Client: The target is a signal transduction histidine kinase from Bradyrhizobium sp.: MLVESVRDYAIFTMDRDGIITSWPAGAAAVFGWSEGEILGRSVDTTFVPEDVASGEPQKERERALLQGIAPNVREHLRKDGSRIFIHGSTQPLAGSGGIREFIKIGQDVTDPAGTAGLGRE
The starting nanobody, numbered sequentially along its chain, is: EVQLVESGGGVVQPGGSLRLSCAASGSISSILFMAWYRQAPGKQRELVALIISEDNTFSADSVKGRFTISRVNAKDTVYLQMNSLRPEDTALYYCYMYERRGGRSYEYWGQGTLVTVSS

Predicted starting complex, target first:
Amino acid sequence: MLVESVRDYAIFTMDRDGIITSWPAGAAAVFGWSEGEILGRSVDTTFVPEDVASGEPQKERERALLQGIAPNVREHLRKDGSRIFIHGSTQPLAGSGGIREFIKIGQDVTDPAGTAGLGRE
Amino acid sequence: EVQLVESGGGVVQPGGSLRLSCAASGSISSILFMAWYRQAPGKQRELVALIISEDNTFSADSVKGRFTISRVNAKDTVYLQMNSLRPEDTALYYCYMYERRGGRSYEYWGQGTLVTVSS
Repeated sequence: MLVESVRDYAIFTMDRDGIITSWPAGAAAVFGWSEGEILGRSVDTTFVPEDVASGEPQKERERALLQGIAPNVREHLRKDGSRIFIHGSTQPLAGSGGIREFIKIGQDVTDPAGTAGLGRE
Repeated sequence: EVQLVESGGGVVQPGGSLRLSCAASGSISSILFMAWYRQAPGKQRELVALIISEDNTFSADSVKGRFTISRVNAKDTVYLQMNSLRPEDTALYYCYMYERRGGRSYEYWGQGTLVTVSS
């Protein structure tokens, strides 16, 4: 195989403090965490350690609040410790009492893997 | 046991338009978002568009400006308006709904409706 990796979008939500509030199967496929493992945990878990140390997860949410959208083009961390490159964005979710959550949508673009495709090219 | 039923697929010439629709066969009370995905033969399934509310939507770069997702408030119905269709839009299009209810999450997929764009 031979093969392009199968890719999908990670789509998930988090509250204002970055605590994950929903985790559809696409997010599980991209990051390796099951819903049961990650609901209620910090989104920081999905960032590489150097970005956590620099405060990037919170800065991303702050940019989303200020500008309505924050680009998310950087390495992230899977459950198994491997690194993936995400191309996507974070947006605030409007609610009746103001913005209470964010939705993050990102495509894993790490894997040109050269396993190139389920067996070709 | 909710079923999603897509309709509106068909054969159309390049540059044409189609409108896909999807409705749930039962009631889904706590939908967090709805989406359309597509899968061309031999390719991986990809997100096309996602809607949380009529003011909060996302479209993949490949369809941005050409496809518009919308929903009917008060009903579990989602639409995809596809304009300026191209041969590379040929795919099986799937409706998707994600529900968060009572601390549990539920994903619903339709069976797909085929869109073919060819001269």

Consultant: Every structure and binding outcome here is a computed prediction, not a measurement.

Client: What does Y to A at position 98, in the binder's CDR3, do?

Consultant: It is expected to hurt. The tyrosine lies against target S22 and P24, and with alanine the binder has no reliable placement. A methyl group is probably too small to cover that patch. The starting design remains the baseline.

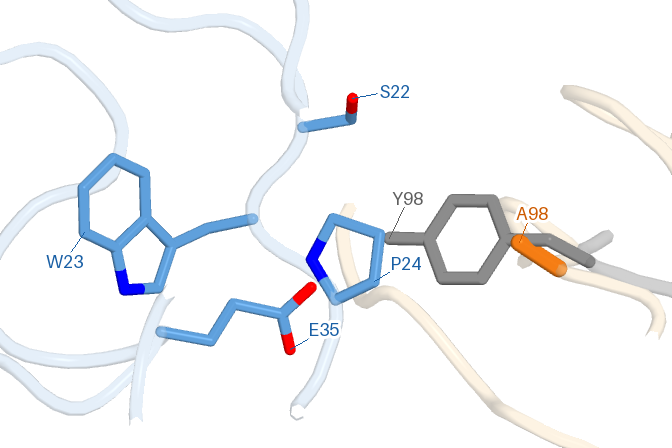
Y to A at position 98, with the old side chain gray, the new one orange, and target S22, W23, P24 and E35 blue. Dashes in these pictures mark polar contacts in a single prediction; a bond that most other predictions lack is treated as absent in the text.

Client: And E to I at position 107, also in CDR3?

Consultant: That is expected to hurt too. The glutamate only grazes target P24 and A25, yet the binding mode becomes uncertain with isoleucine. Such light contact does not explain the loss.

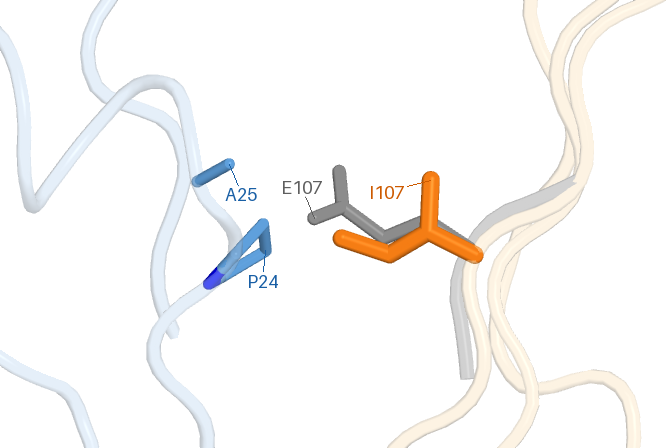
E to I at position 107, overlaid on the earlier pose beside target P24 and A25.

Client: What about L to R at position 32, in CDR1?

Consultant: It is expected to make little difference, so the baseline stands. Leucine brushes target T13 and S22, whereas arginine forms a salt bridge with target E101. Binder E107 gains contact with target P24, but binder R100 loses its own bridge to E101. One arginine seems simply to take over from the other.

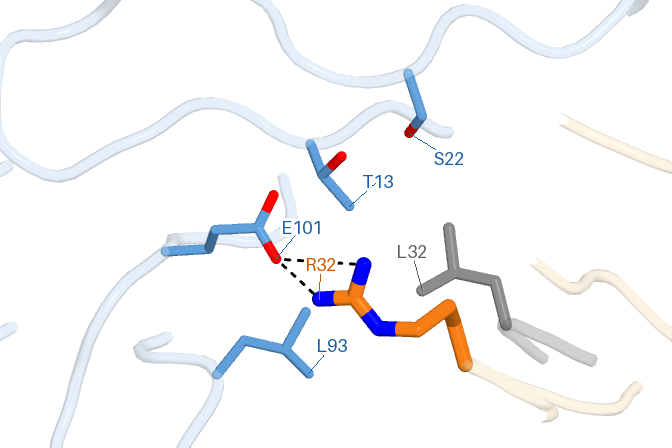
L to R at position 32, with target T13, S22, L93 and E101.

Client: How does Y to P at position 106, in CDR3, fare?

Consultant: This replacement is expected to help, and it enters the baseline. Neither residue keeps steady contact with the target, but the neighbouring binder E107 now rests on target P24. Proline restricts the backbone, so it may hold the loop in a useful shape.

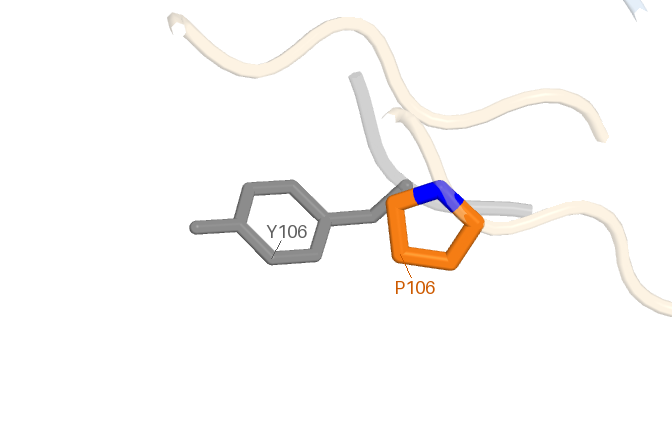
Y to P at position 106, with no target residue near enough to draw.

Client: Suppose L to I at position 32 comes with Y to L at position 98?

Consultant: Together they are expected to help, and both are carried forward. Binder I32 still skims target T13 and S22, and now L93 and I103 as well. Binder L98 keeps target P24 but gives up S22, while binder F33 trades target P24 for I103. The nonpolar side chains may fit together better, though neither replacement can be credited alone.

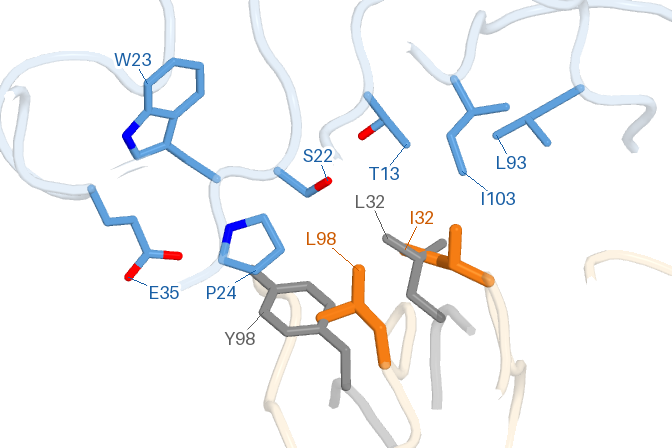
L to I at position 32 and Y to L at position 98, with target T13, S22, P24, L93 and I103.

Client: What of F to I at position 33, in CDR1, with F to G at position 58, in CDR2?

Consultant: The pair is expected to hurt badly. In the baseline, binder F33 covers target I11 and I103, and binder F58 meets target Y9. Without those rings no dependable pose emerges, plausibly because so much hydrophobic surface is gone.

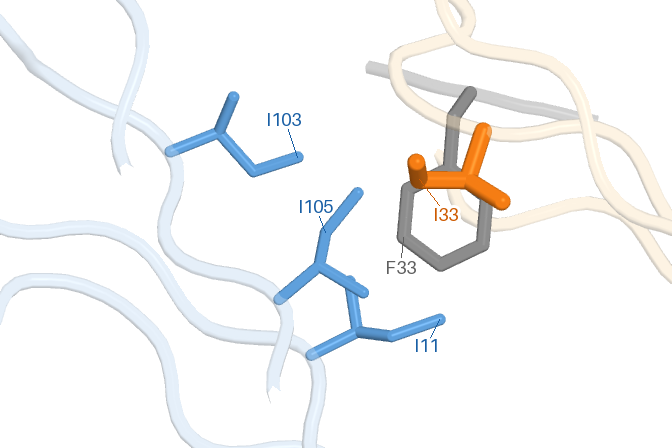
F to I at position 33, with target I11, I103 and I105.

Client: And L to M at position 50, in CDR2, plus L to Y at position 98?

Consultant: They are expected to hurt a great deal. Methionine touches target I11 and I105 just as leucine does. Tyrosine keeps target P24, regains S22 and hydrogen bonds to the W23 backbone. The contacts do not account for the drop, and added interactions need not mean a better design.

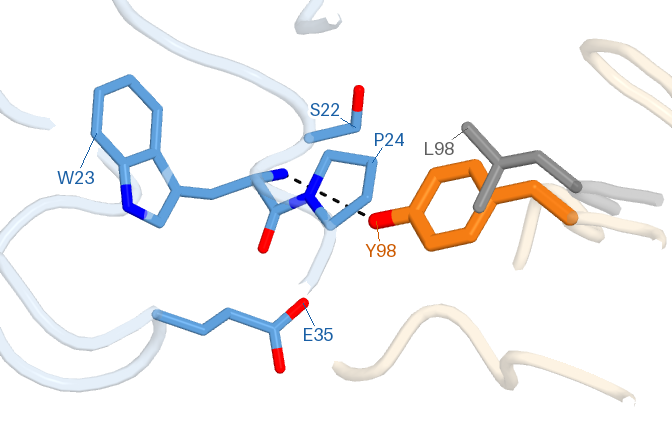
L to Y at position 98, with target S22, W23, P24 and E35.

Client: Within CDR3, what about R to K at position 100 and E to L at position 107?

Consultant: This round is expected to hurt severely. Binder R100 hydrogen bonds to target T13 and the T21 backbone, and pairs with the charge of E101. Binder E107 sits against target P24 and hydrogen bonds to the A25 backbone. The variant cannot be placed with confidence. Lysine keeps the charge but lacks arginine's broad, flat hydrogen-bonding group, and leucine's side chain cannot hydrogen bond, so either could be responsible.

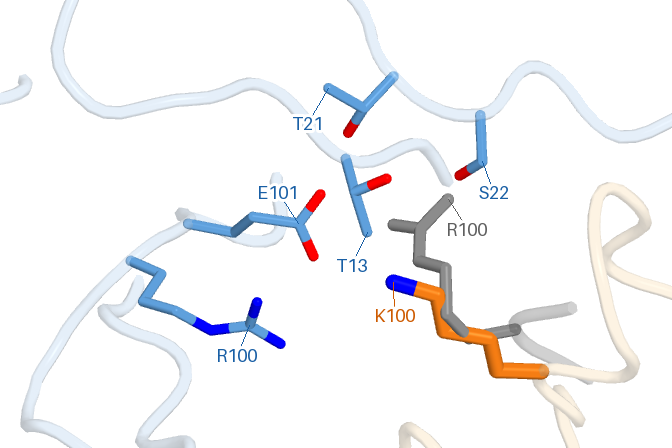
R to K at binder position 100, with target T13, T21, S22 and E101.

Client: What if it is R to H at position 100 and E to V at position 107?

Consultant: Again the replacements are expected to hurt greatly, and the pose is unresolved. Histidine is shorter than arginine and mostly neutral, so it probably cannot link target T13, T21 and E101. Valine has no polar side chain to offer the backbone of target A25.

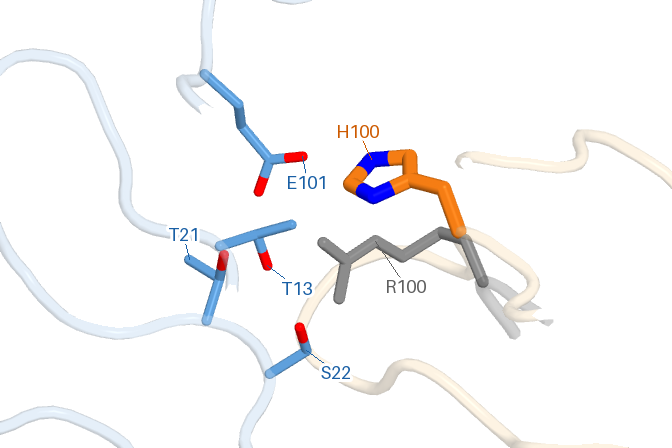
R to H at position 100, with target T13, T21, S22 and E101.

Client: How about F to M at position 33 with L to I at position 98?

Consultant: That combination is expected to hurt heavily. The baseline residues meet target I11 and I103, and target P24, respectively, while the variant finds no convincing position. Both replacements stay hydrophobic, which suggests that shape matters in at least one of these places.

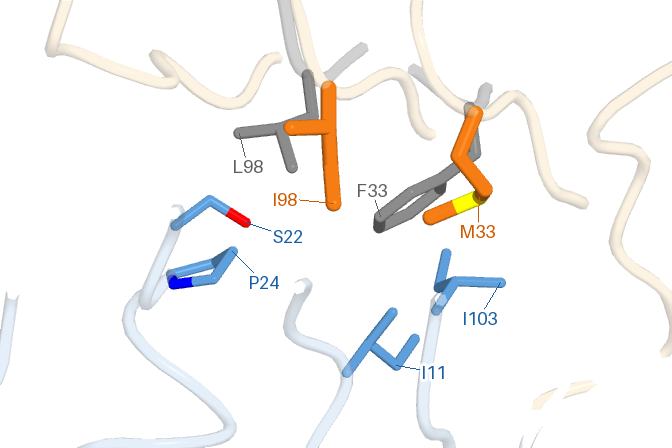
F to M at position 33 and L to I at position 98, with target I11, S22, P24 and I103.

Client: What does R to S at position 100 do by itself?

Consultant: Alone, it is expected to hurt badly, leaving no trustworthy pose. Serine is uncharged and probably too short to replace arginine's bonds to target T13, T21 and E101. This round isolates position 100 and shows that the predicted interface depends on it.

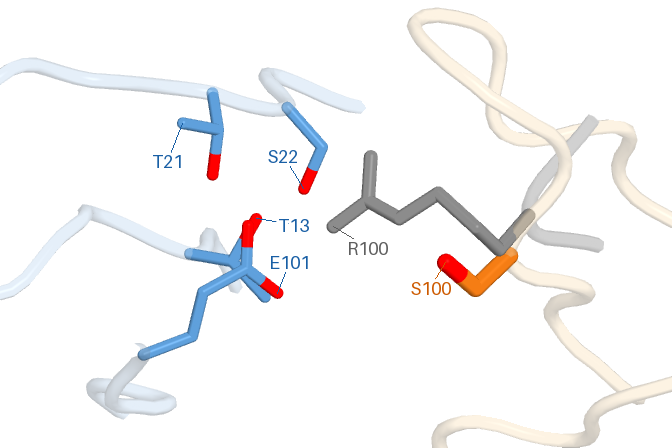
R to S at position 100, with target T13, T21, S22 and E101.

Client: And I to V at position 32 alongside R to V at position 100?

Consultant: These are expected to hurt sharply, with the binder's placement again in doubt. Binder I32 has only glancing contacts, whereas valine at 100 can supply neither the salt bridge nor the side-chain hydrogen bonds. Given the serine result, losing arginine is probably enough to explain it.

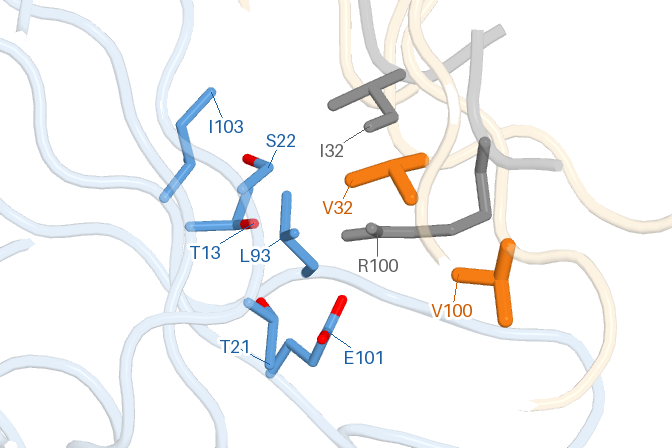
I to V at position 32 and R to V at position 100, with target T13, T21, L93, E101 and I103.

Client: What happens with I to M at position 32 and L to Y at position 98?

Consultant: They are expected to hurt. Methionine settles against target T13, tyrosine spans target S22 and P24, and binder I52 gains target L93. However, binder N56 loses its hydrogen bond to target Q91. That loss may outweigh the new contacts, but the two replacements cannot be separated.

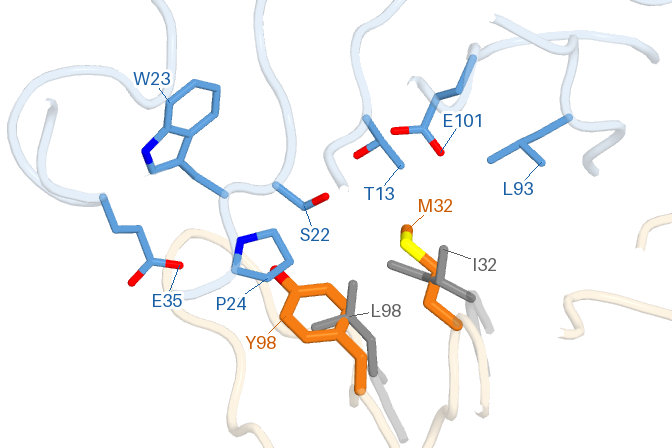
I to M at position 32 and L to Y at position 98, with target T13, S22, P24 and L93.

Client: What about just F to A at position 58?

Consultant: Removing that ring is expected to hurt. Alanine makes no lasting contact with target Y9, and binder L50 also loses target I11. The phenylalanine seems both to partner the tyrosine and to support the packing nearby.

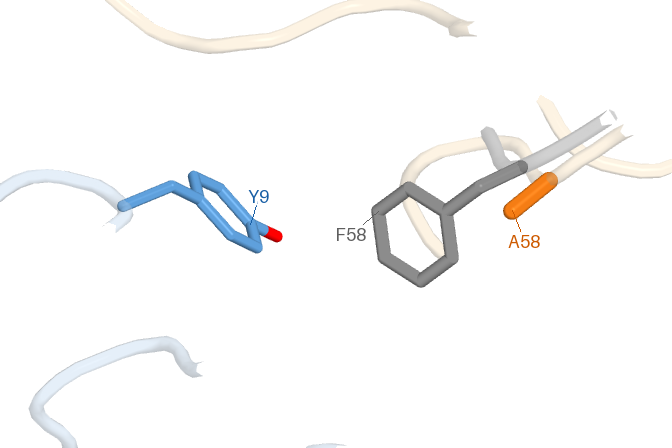
F to A at position 58, with target Y9.

Client: And L to F at position 50 with L to I at position 98?

Consultant: This pairing is expected to hurt a lot. Binder L50 nestles against target I11 and I105, and L98 against target P24, but the variant has no clear binding mode. The ring may crowd its site, or isoleucine may branch too near the backbone. Both rounds containing I98 fare poorly, though neither isolates it.

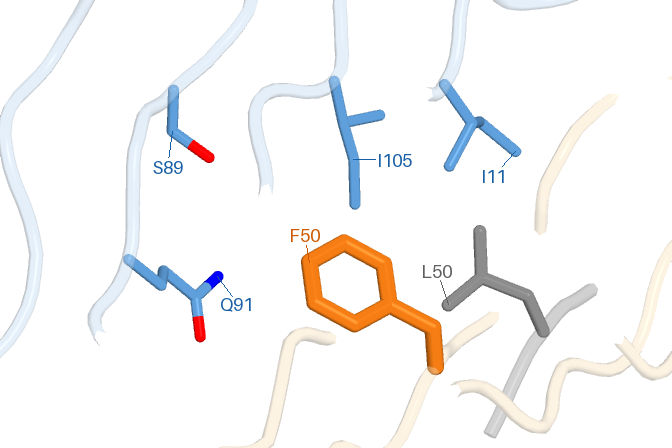
L to F at position 50, with target I11, S89, Q91 and I105.

Client: How do F to I at position 58 and L to T at position 98 fare?

Consultant: They are expected to hurt severely. The binder shifts, with I58 meeting target I105 instead of Y9, and the smaller, polar T98 hardly reaching target P24. Weaker coverage of either Y9 or P24 could be the cause.

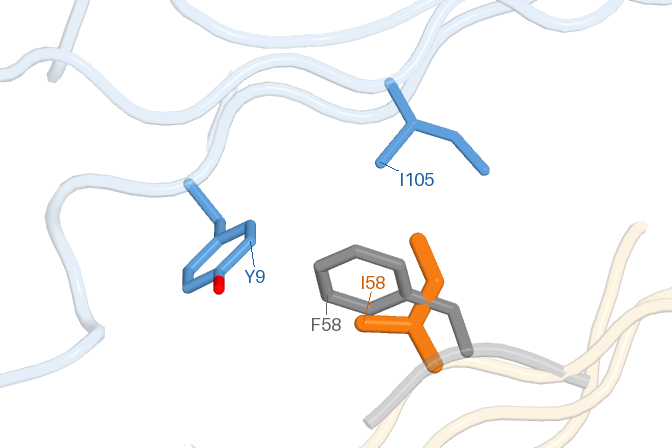
F to I at position 58, with target Y9 and I105.

Client: In CDR2, what about E to T at position 54 and D to G at position 55?

Consultant: These are expected to help, and both join the baseline. Neither acidic residue has a steady target partner. Binder T54 now lies against target L93 and A94, while G55 still has no lasting contact. The pose shifts, binder A60 reaches target Y9, and binder R100 adds a hydrogen bond to the side chain of target T21. Threonine may suit the nonpolar patch better than glutamate, and glycine may ease the turn, but their shares are unknown.

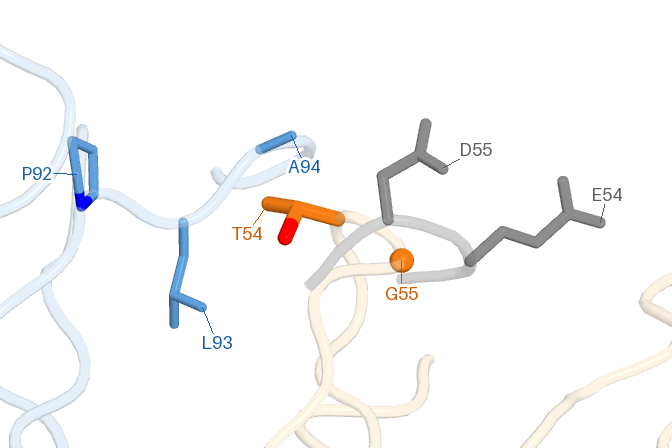
E to T at position 54 and D to G at position 55, with the old binder overlaid on the new pose beside target P92, L93 and A94.

Client: Which design comes out best overall?

Consultant: The one carrying I32, T54, G55, L98 and P106, which is predicted to be far better than the start: EVQLVESGGGVVQPGGSLRLSCAASGSISSIIFMAWYRQAPGKQRELVALIISTGNTFSADSVKGRFTISRVNAKDTVYLQMNSLRPEDTALYYCYMLERRGGRSPEYWGQGTLVTVSS

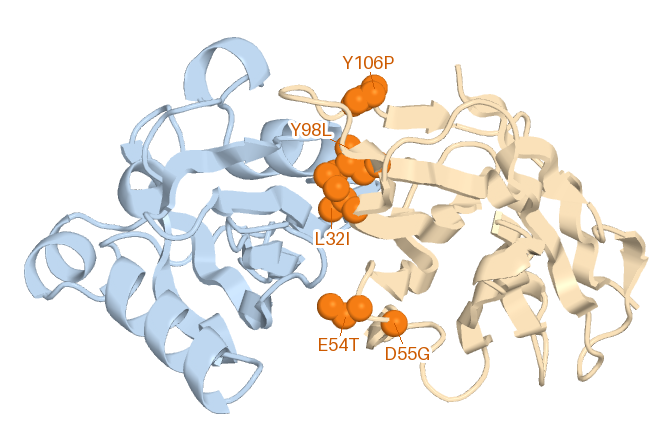
The whole final complex, with the target pale blue, the binder pale orange and the side chains that differ from the start as orange spheres.

Client: So what does this target want from a binder?

Consultant: The predictions favor well-fitted hydrophobic cover over the target's strand residues Y9, I11, I103 and I105. The binder supplies it with aromatic F33 and F58, aliphatic L47, L50 and I52, and small A60. They also favor arginine at binder position 100, whose reach and charge suit target T13, T21 and E101.

Around that core, they favor binder L98 and E107 against target P24, T54 against target L93 and A94, and N56 hydrogen bonding to target Q91. Proline at 106 appears to help indirectly. The case for binder positions 47, 52, 56 and 60 rests on modelled contacts alone, and I32, T54, G55 and L98 enter only in pairs.

The predictions disfavor giving up binder R100, shrinking position 58 or 98 to alanine, and making position 107 hydrophobic. Even conservative replacements at 33, 50 and 98 deserve caution, although that evidence comes from combined changes.